User: The target is a thioesterase domain-containing protein from Gammaproteobacteria.

Target sequence: MYHLRVPQTEEELDAYYQFRWEMLRKPLHHPKGSERDAWDAMAHHQMVMDEEGNLVAVGRLYINADNEASIRFMAVHPSVQDKGLGTLMAMTLESVARQEGVKRVTCSAREDAVEFFAKLGFVNQGGNHNPANHADPSFFDDQTHRHAG

Starting minibinder sequence: MSDDDDEDYDWAFDAPDDDPEERKREELDELREFLEFAKKNRGGTVSPDELLQQLEYMEGLMASSEDDEERELAREIYDVLTERLEAAR

Computed backbone of the complex, before any changes:
């Protein structure tokens, strides 16, 4: 059993950022601190824990000056792959974006994650190294959200 | 989809190539985006505590970054955030 949480306590935030670094930066030999950026202080953060209290997935949504949301820093621990946690995380972050009334939601996706986001309705905008996906803008209005396919 | 078969990093979405120049370019683009956010946000969506955390992050970049453009962007953002913090008093 898995449950979704917003990291709120100092201990939860420490675990959240440690997980982000371990999954997304440490394997590339990037130093501690490289997992953070200027958006973290005002962004919406989400994490998934297993029933033993272990952190198994993370993701972040921030909203820019043009009222466009960006999903970043999504990761799912390999020990729980194929459990639908990536979909759960992406849908949760889109729900946050909808609650905030954004115009569109985009993501920064590794090339091998483009199909995952395409199945959720994101359209690949191109780019060989850092493909970005976003929901079809014609489906979003003041509520700025798309249906999960 | 070779990375989907990697047992260590299923759906690691923010680890593109390991090109230091491209990574730095992306970091600078994100700072430029943040600068525009800071200029347009008059404090209706960012609390004073969040503002102080952002100021601390920019001080760190100004003090330690080896990239001239990064330090310059951090300085511009710091000035904007400082004006907003003073206006919120």
């Amino acid at each position: 059993m898995y449950h979704l949480r917003v990291p709120q306590t100092e201990e939860e935030l420490d675990a959240y950022y440690q997980f982000r670094w371990e999954m997304l930066r440490k394997p590339l030999h990037h130093p501690k601190g490289s997992e953070r950026d200027a958006w973290d202080a005002m962004a919406h953060h989400q994490m998934v824990m297993d029933e033993e209290g272990n952190l198994v997935a993370v993701g972040r949504l921030y909203i820019n000056a043009d009222n466009e949301a960006s999903i970043r820093f999504m990761a799912v621990h390999p020990s729980v792959q194929d459990k639908g946690l990536g979909t759960l995380m992406a849908m949760t972050l889109e729900s946050v974006a909808r609650q905030e009334g954004v115009k569109r939601v985009t993501c920064s996706a590794r090339e091998d994650a483009v199909e995952f986001f395409a199945k959720l309705g994101f359209v690949n905008q191109g780019g060989n190294h850092n493909p970005a996906n976003h929901a079809d803008p014609s489906f979003f209005d003041d509520q700025t959200h798309r249906h999960a396919g | 989809m070779s990375d989907d078969d990697d047992e260590d990093y299923d759906w690691a979405f923010d680890a593109p190539d390991d090109d230091p120049e491209e990574r730095k370019r992306e970091e600078l683009d994100e700072l430029r985006e943040f600068l525009e956010f800071a200029k347009k946000n008059r404090g209706g969506t960012v609390s004073p505590d969040e503002l102080l955390q952002q100021l601390e992050y920019m001080e760190g970049l100004m003090a330690s970054s080896e990239d001239d453009e990064e330090r310059e962007l951090a300085r511009e953002i710091y000035d904007v955030l400082t004006e907003r913090l003073e206006a919120a008093r």

The structures and effects discussed here are computed by a structural model, so they are plausible but untested.

In the first trial, what follows from mutating the binder's tyrosine 9 to tryptophan, alanine 15 to glycine and tyrosine 57 to leucine?

Advisor: Predicted binding is much weaker, and the model cannot place the variant reliably. In the starting design, loop residues Tyr9 and Ala15 touch the target's Arg110, Tyr9 only faintly, while Tyr57 in helix 2 lies against the target's Asp37 and Ala38. Glycine may loosen the loop, and leucine offers less surface than a ring.

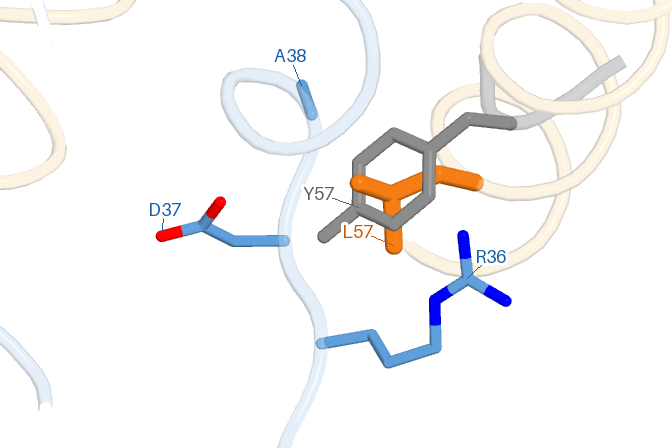
Tyrosine 57 to leucine near the target's Arg36, Asp37 and Ala38, with the old side chain gray, the new one orange and the target blue. Dashes in these pictures mark polar contacts in a single prediction; the description keeps to bonds found in a majority of the models.

User: What about aspartate 10 to arginine, leucine 31 to aspartate and glutamine 53 to serine?

Advisor: Predicted binding is stronger, making this the baseline. In helix 1, Asp31 hydrogen-bonds to the backbone of the target's Ala38, where leucine had no lasting contact. Ser53 trades contact with the target's Ala41 for a hydrogen bond to Arg36, while Arg10 stays peripheral. The new polar bonds may help, though the binder also shifts.

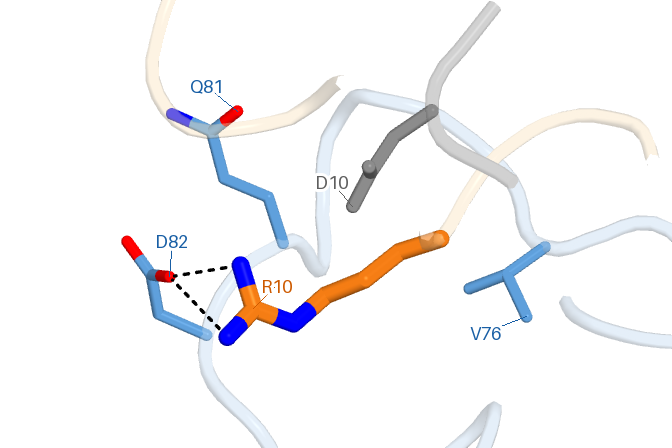
Aspartate 10 to arginine near the target's Val76, Gln81 and Asp82.

User: And glutamate 30 to leucine, phenylalanine 34 to leucine and leucine 51 to aspartate?

Advisor: These make predicted binding much weaker, with no dependable pose. The binder gives up Glu30's salt bridge to the target's Arg72 and the Phe34 ring that covers the target's Ala38, Trp39 and Met42. Leucine may fill that patch poorly. Leu51 was only marginally involved.

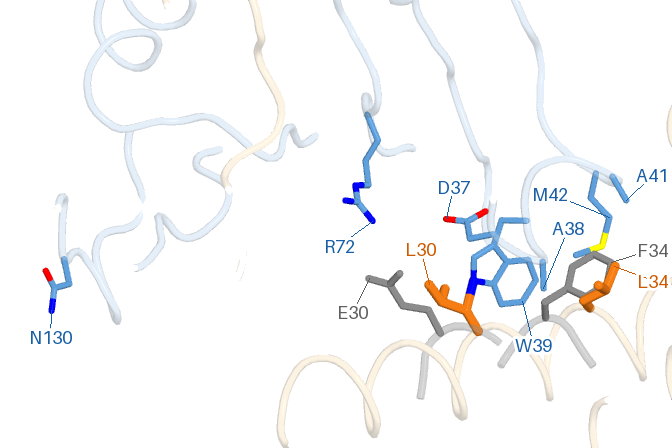
Phenylalanine 34 to leucine and glutamate 30 to leucine near the target's Trp39, Met42 and Arg72.

User: How do glutamate 7 to leucine, arginine 23 to glutamine and alanine 38 to threonine fare?

Advisor: Predicted binding is weaker, so the baseline stays. Binder positions 7 and 23 lose faint contacts with the target's Gln81 and His30, respectively. Thr38 settles against the target's Met42, but Asp31 loses its hydrogen bond to the target's Ala38, which may outweigh that gain.

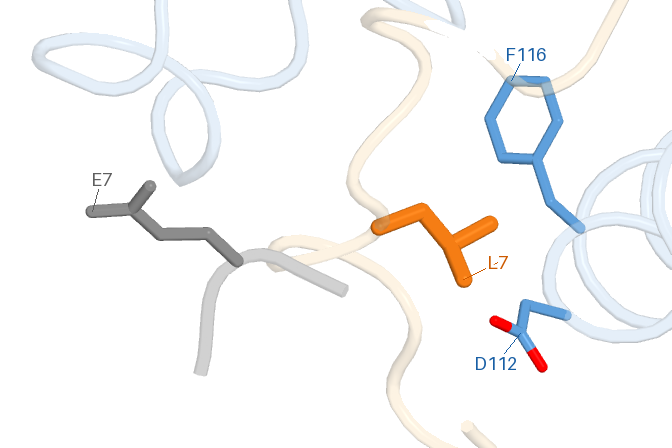
Glutamate 7 to leucine near the target's Asp112 and Phe116, with the old binder overlaid on the new pose.

User: What happens with tryptophan 11 to asparagine and alanine 15 to tyrosine?

Advisor: The pair gives stronger predicted binding and is kept. Trp11 lay against the target's Pro78 and made a backbone bond with Val76; the smaller Asn11 bonds to that valine's backbone and meets Leu24 and Ala75. Tyr15 reaches the target's Arg25. As the pose shifts, binder Asp8 and Tyr9 gain hydrogen bonds to the target's backbone, so the benefit may come from reseating the whole loop.

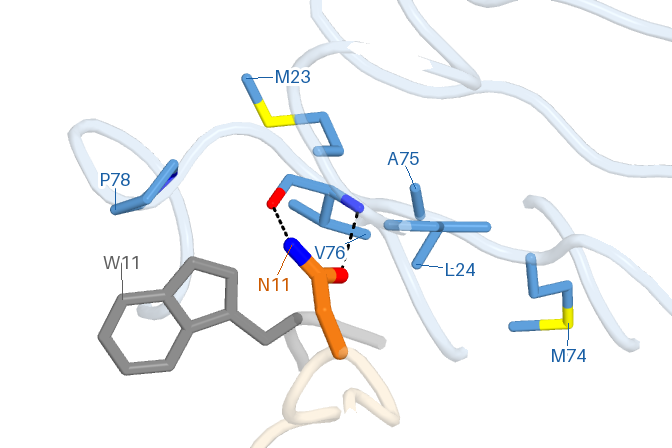
Tryptophan 11 to asparagine near the target's Leu24, Ala75, Val76 and Pro78.

User: Next, tyrosine 9 to methionine, tyrosine 15 to phenylalanine and leucine 81 to tryptophan?

Advisor: Predicted binding becomes much weaker. Tyr9 bonded to the backbone of the target's Met74 and nestled against Phe116 and Phe117, whereas methionine merely grazes Phe116. Phe15 moves from the target's Arg25 to Arg110, and Trp81 in helix 3 adds contact with the target's Met42. Binder Asp8 also loses its hydrogen bond, suggesting that this loop arrangement comes undone.

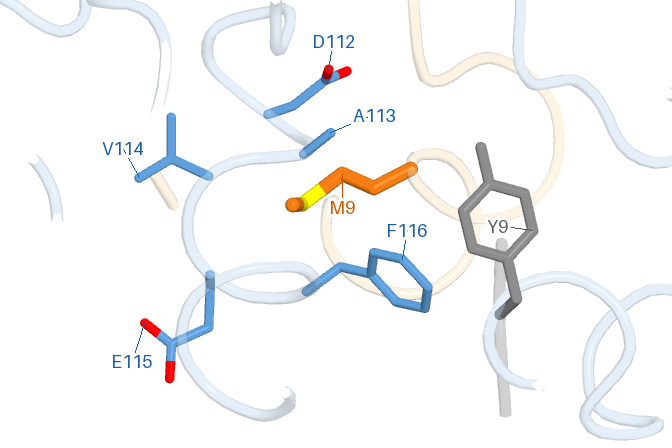
Tyrosine 9 to methionine near the target's Ala113 and Phe116, with the old binder overlaid on the new pose.

User: What of aspartate 14 to isoleucine, asparagine 41 to leucine and glutamate 50 to alanine?

Advisor: Much weaker predicted binding results, and the placement is uncertain. In the baseline, Asp14 forms a salt bridge with the target's Arg110, and Glu50 pairs with the target's Arg36 and bonds to Tyr17. Nonpolar side chains can do neither, a plausible cost. Asn41 only brushes the target's Met42.

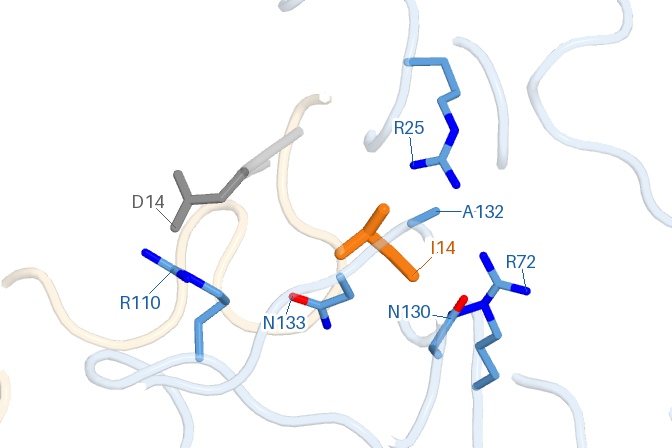
Aspartate 14 to isoleucine near the target's Arg25, Arg72 and Arg110, overlaid on the baseline pose.

User: And tyrosine 15 to arginine, phenylalanine 34 to tyrosine and glutamate 50 to lysine?

Advisor: Predicted binding is far weaker, without a trustworthy pose. Arg15 and Lys50 put positive charges where their predecessors met the target's Arg25 and Arg36, so repulsion is possible. Tyr34 adds a hydroxyl that may not suit the nonpolar patch around the target's Trp39.

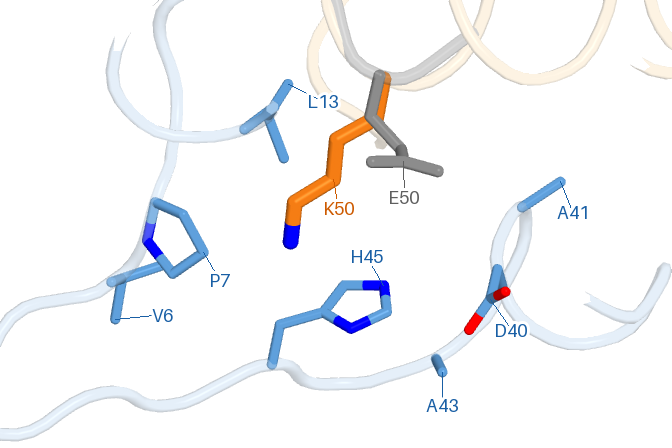
Glutamate 50 to lysine near the target's Leu13, Asp40 and His45, overlaid on the baseline pose.

User: How about aspartate 17 to proline, glutamate 26 to alanine and isoleucine 77 to glycine?

Advisor: Predicted binding drops to much weaker, and no convincing complex emerges. The original residues only skim the target's His30, His134 and Ala38, respectively, so contacts do not explain it. Proline could constrain the loop, or glycine destabilize helix 3.

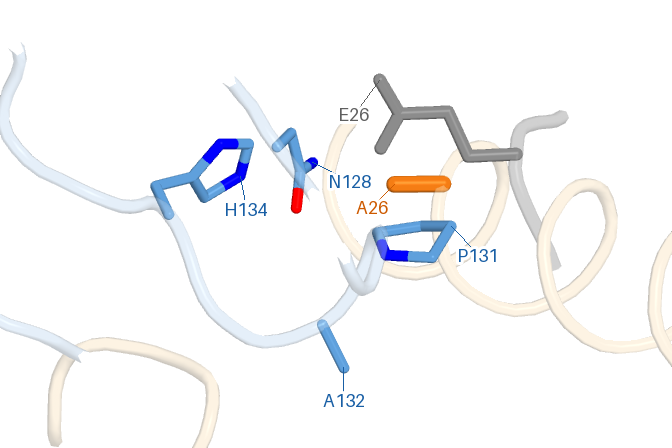
Glutamate 26 to alanine near the target's Pro131 and His134, overlaid on the baseline pose.

User: What do phenylalanine 13 to tyrosine, serine 47 to proline and methionine 58 to glutamine do?

Advisor: They leave predicted binding weaker. The ring at 13 moves from the target's Pro27 and Leu28 into the pocket lined by Met74, Phe116 and Phe117. However, Pro47 loses serine's hydrogen bond to the target's Gln8, Gln58 pulls back from the target's Ala38, and binder Asp8 and Tyr9 lose their bonds to the target's backbone. These losses may outweigh the new contacts.

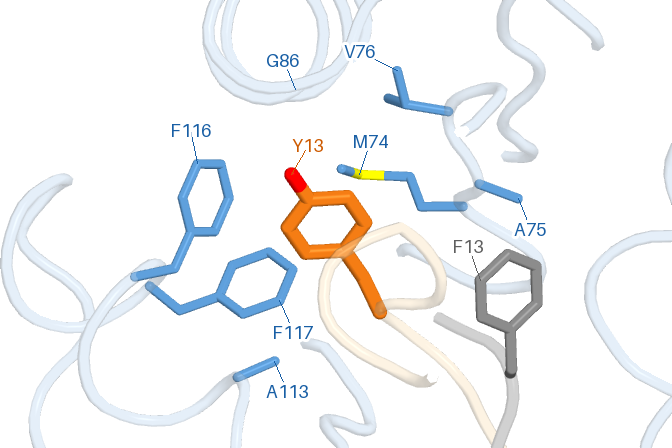
Phenylalanine 13 to tyrosine near the target's Met74, Phe116 and Phe117, with the old binder overlaid on the new pose.

User: And aspartate 8 to glutamate, aspartate 31 to glutamate and tyrosine 57 to lysine?

Advisor: Predicted binding is much weaker, with the pose unresolved. Baseline residues Asp8, Asp31 and Tyr57 bond to the target's backbone at Gly84, Ala38 and Arg36, respectively. Glutamate keeps the charge but may overshoot such closely spaced partners, and lysine puts a positive charge near that arginine.

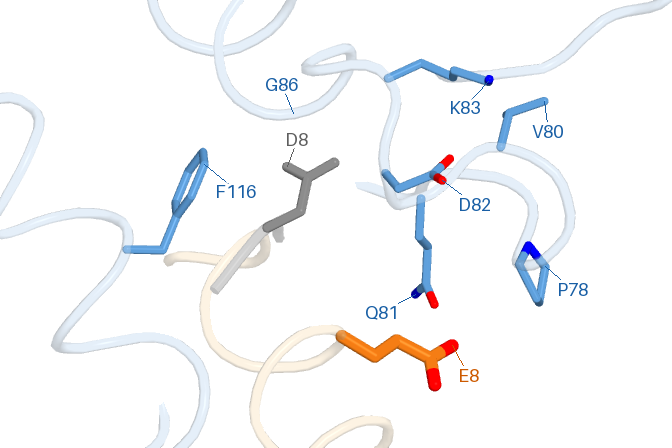
Aspartate 8 to glutamate near the target's Gln81 and Gly86, overlaid on the baseline pose.

User: What follows from proline 16 to methionine, glutamate 33 to alanine and isoleucine 77 to valine?

Advisor: Here too predicted binding is far weaker and the placement unreliable. Glu33 rested against the target's Trp39, which alanine may not reach. Pro16 had no persistent contact and Ile77 very little, so the contacts hardly account for so large a drop.

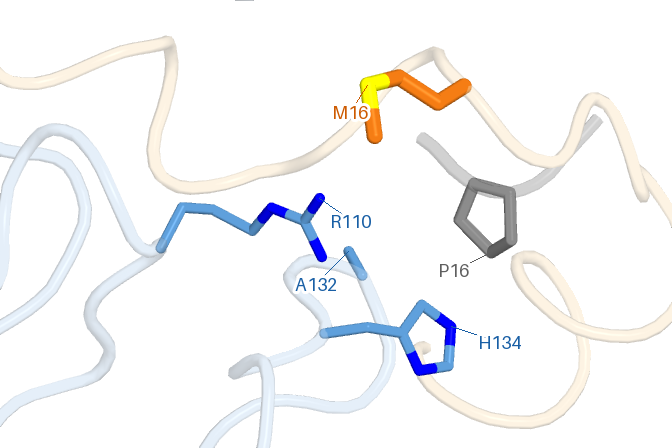
Proline 16 to methionine near the target's Arg110, Ala132 and His134, overlaid on the baseline pose.

User: What about glutamate 27 to arginine, phenylalanine 37 to tyrosine and aspartate 49 to leucine?

Advisor: Predicted binding grows stronger, and this becomes the baseline. Unlike glutamate, Arg27 reaches the target's Asp37, a suitable charge match. Tyr37 keeps a ring against the target's Trp39, Met42 and Ala65. Leu49 exchanges a hydrogen bond to the target's Glu10 for broader contact spanning Gln8 to Glu10 and Leu13. The pose also shifts, seating binder Phe13 in the Met74 pocket, so the credit cannot be divided.

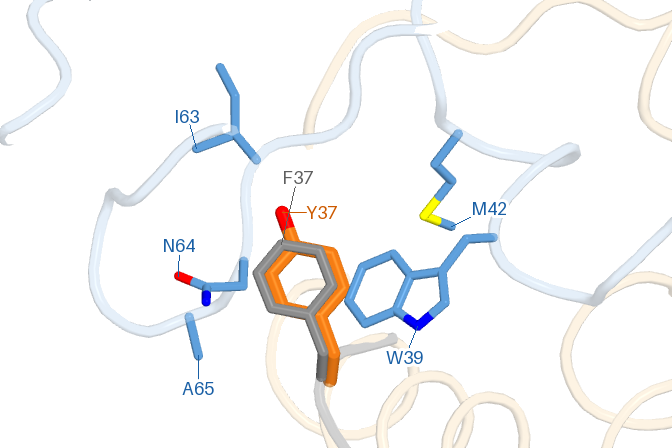
Phenylalanine 37 to tyrosine near the target's Trp39, Met42 and Ala65.

User: Then phenylalanine 13 to tyrosine, tyrosine 37 to arginine and leucine 51 to valine?

Advisor: This combination has much weaker predicted binding. Tyr13 stays in the pocket but loses the backbone bond to the target's Arg110. Arg37 loses contact with the target's Met42, perhaps because a flexible, charged chain replaces a ring poorly. Position 51 remains marginal.

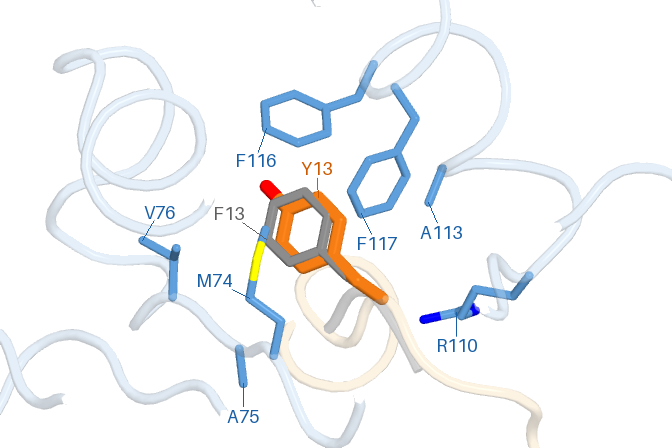
Phenylalanine 13 to tyrosine near the target's Met74, Arg110 and Phe116.

User: And phenylalanine 34 to glutamine with tyrosine 37 to tryptophan?

Advisor: Predicted binding is far weaker, and the model finds no secure placement. Both original rings lie against the target's Trp39 and Met42. Glutamine may be too polar for that surface, or tryptophan too bulky.

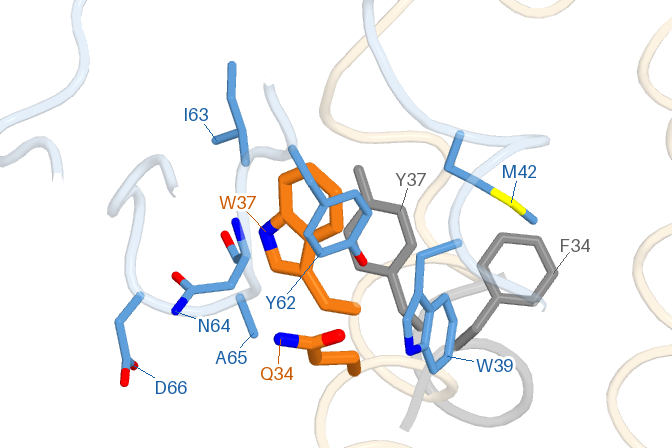
Tyrosine 37 to tryptophan and phenylalanine 34 to glutamine near the target's Trp39, Met42 and Ala65.

User: How do tyrosine 9 to leucine, phenylalanine 13 to tyrosine and proline 16 to valine fare?

Advisor: Predicted binding is stronger, and all three are kept. Tyr13 preserves phenylalanine's pocket contacts and backbone bonds to the target's Met74 and Arg110. Position 9 is now peripheral with either residue, and Val16 keeps the target's Arg25 and Leu28 but leaves His30. The contacts do not explain the gain, though tyrosine 13's earlier setbacks may reflect its companion mutations or the pose.

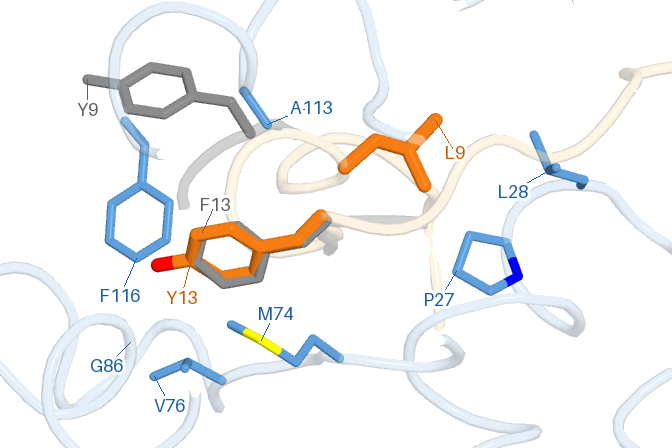
Phenylalanine 13 to tyrosine and tyrosine 9 to leucine near the target's Met74, Val76 and Phe116.

User: What happens with aspartate 6 to glutamate, glutamate 30 to threonine and glutamate 50 to asparagine?

Advisor: Stronger predicted binding makes this the baseline. Thr30 gives up the salt bridge to the target's Arg72, but keeps its backbone bond to Trp39 and removes a negative charge beside Asp37. Asn50 retains only the target's Ala41, withdrawing from Tyr17 and the acidic Asp40. Glu6, like aspartate, makes no lasting contact. Reduced repulsion may explain the gain, and neither original glutamate appears essential.

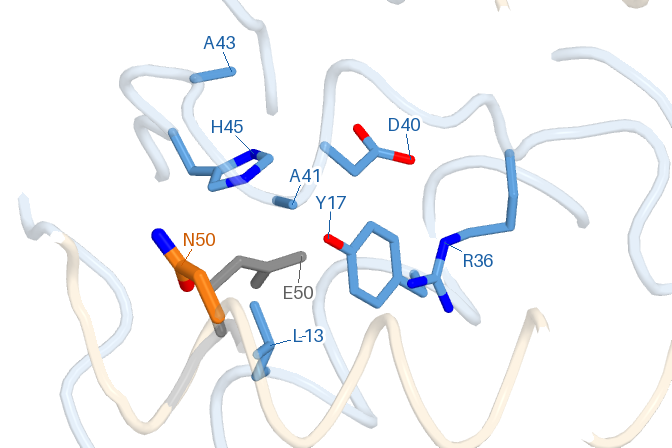
Glutamate 50 to asparagine near the target's Tyr17, Asp40 and Ala41.

User: And arginine 10 to glutamine, tyrosine 13 to methionine and aspartate 31 to arginine?

Advisor: Predicted binding is much weaker, with no credible pose. Methionine removes the ring that meets the target's Phe116 and Phe117. Arginine at 31 could complement the target's Asp37, but cannot accept a hydrogen bond from the Ala38 backbone as aspartate can. Arg10 had only glancing contacts.

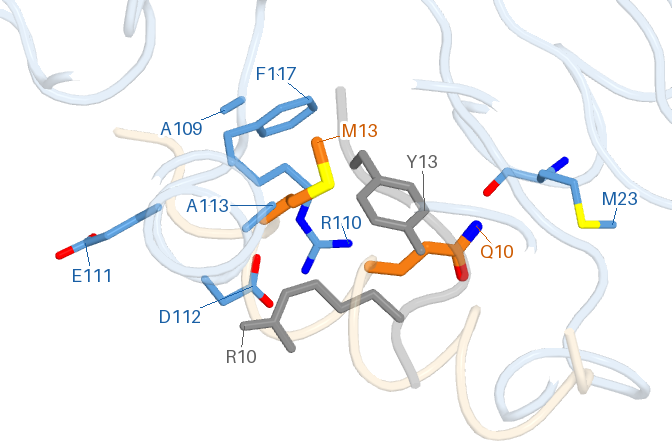
Tyrosine 13 to methionine and arginine 10 to glutamine near the target's Arg110, Ala113 and Phe117, overlaid on the baseline pose.

User: Which design is best overall, and what does this target want?

Advisor: The best is the baseline that introduced Glu6, Thr30 and Asn50. Its predicted binding is much stronger than the starting design's, and its interface is modelled with confidence.

Its sequence: MSDDDEEDLRNAYDYVDDDPEERKRERLDTDREFLEYAKKNRGGTVSPLNLLSQLEYMEGLMASSEDDEERELAREIYDVLTERLEAAR

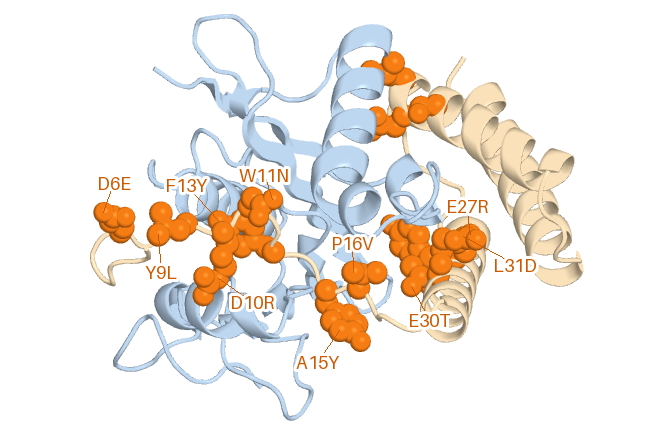
The final complex, with the target pale blue, the binder pale orange and side chains that differ from the start as orange spheres.

The predictions favor a binder that grips with both its N-terminal loop and its helices, although grouped mutations make each preference an inference. In the loop, they favor an aromatic residue at 13 for the target's Met74, Phe116 and Phe117 pocket, held by backbone bonds at 11 to 13. Asp8 bonds to the target's backbone from Leu85 to Thr87, and Asp14 pairs with the target's Arg25 and Arg72.

On the helices, they favor phenylalanine at 34 and phenylalanine or tyrosine at 37 against the target's Trp39, with Leu49 against the target's Leu13. Around the target's Gly33 to Ala38, they favor Arg27, neutral Thr30, short Asp31, Ser53 and Tyr57.

The changes to avoid, as modelled, are removing the rings at 13, 34, 37 or 57, enlarging Phe34, lengthening Asp8 or Asp31, making 14 nonpolar, and placing positive charges at 15 or 50.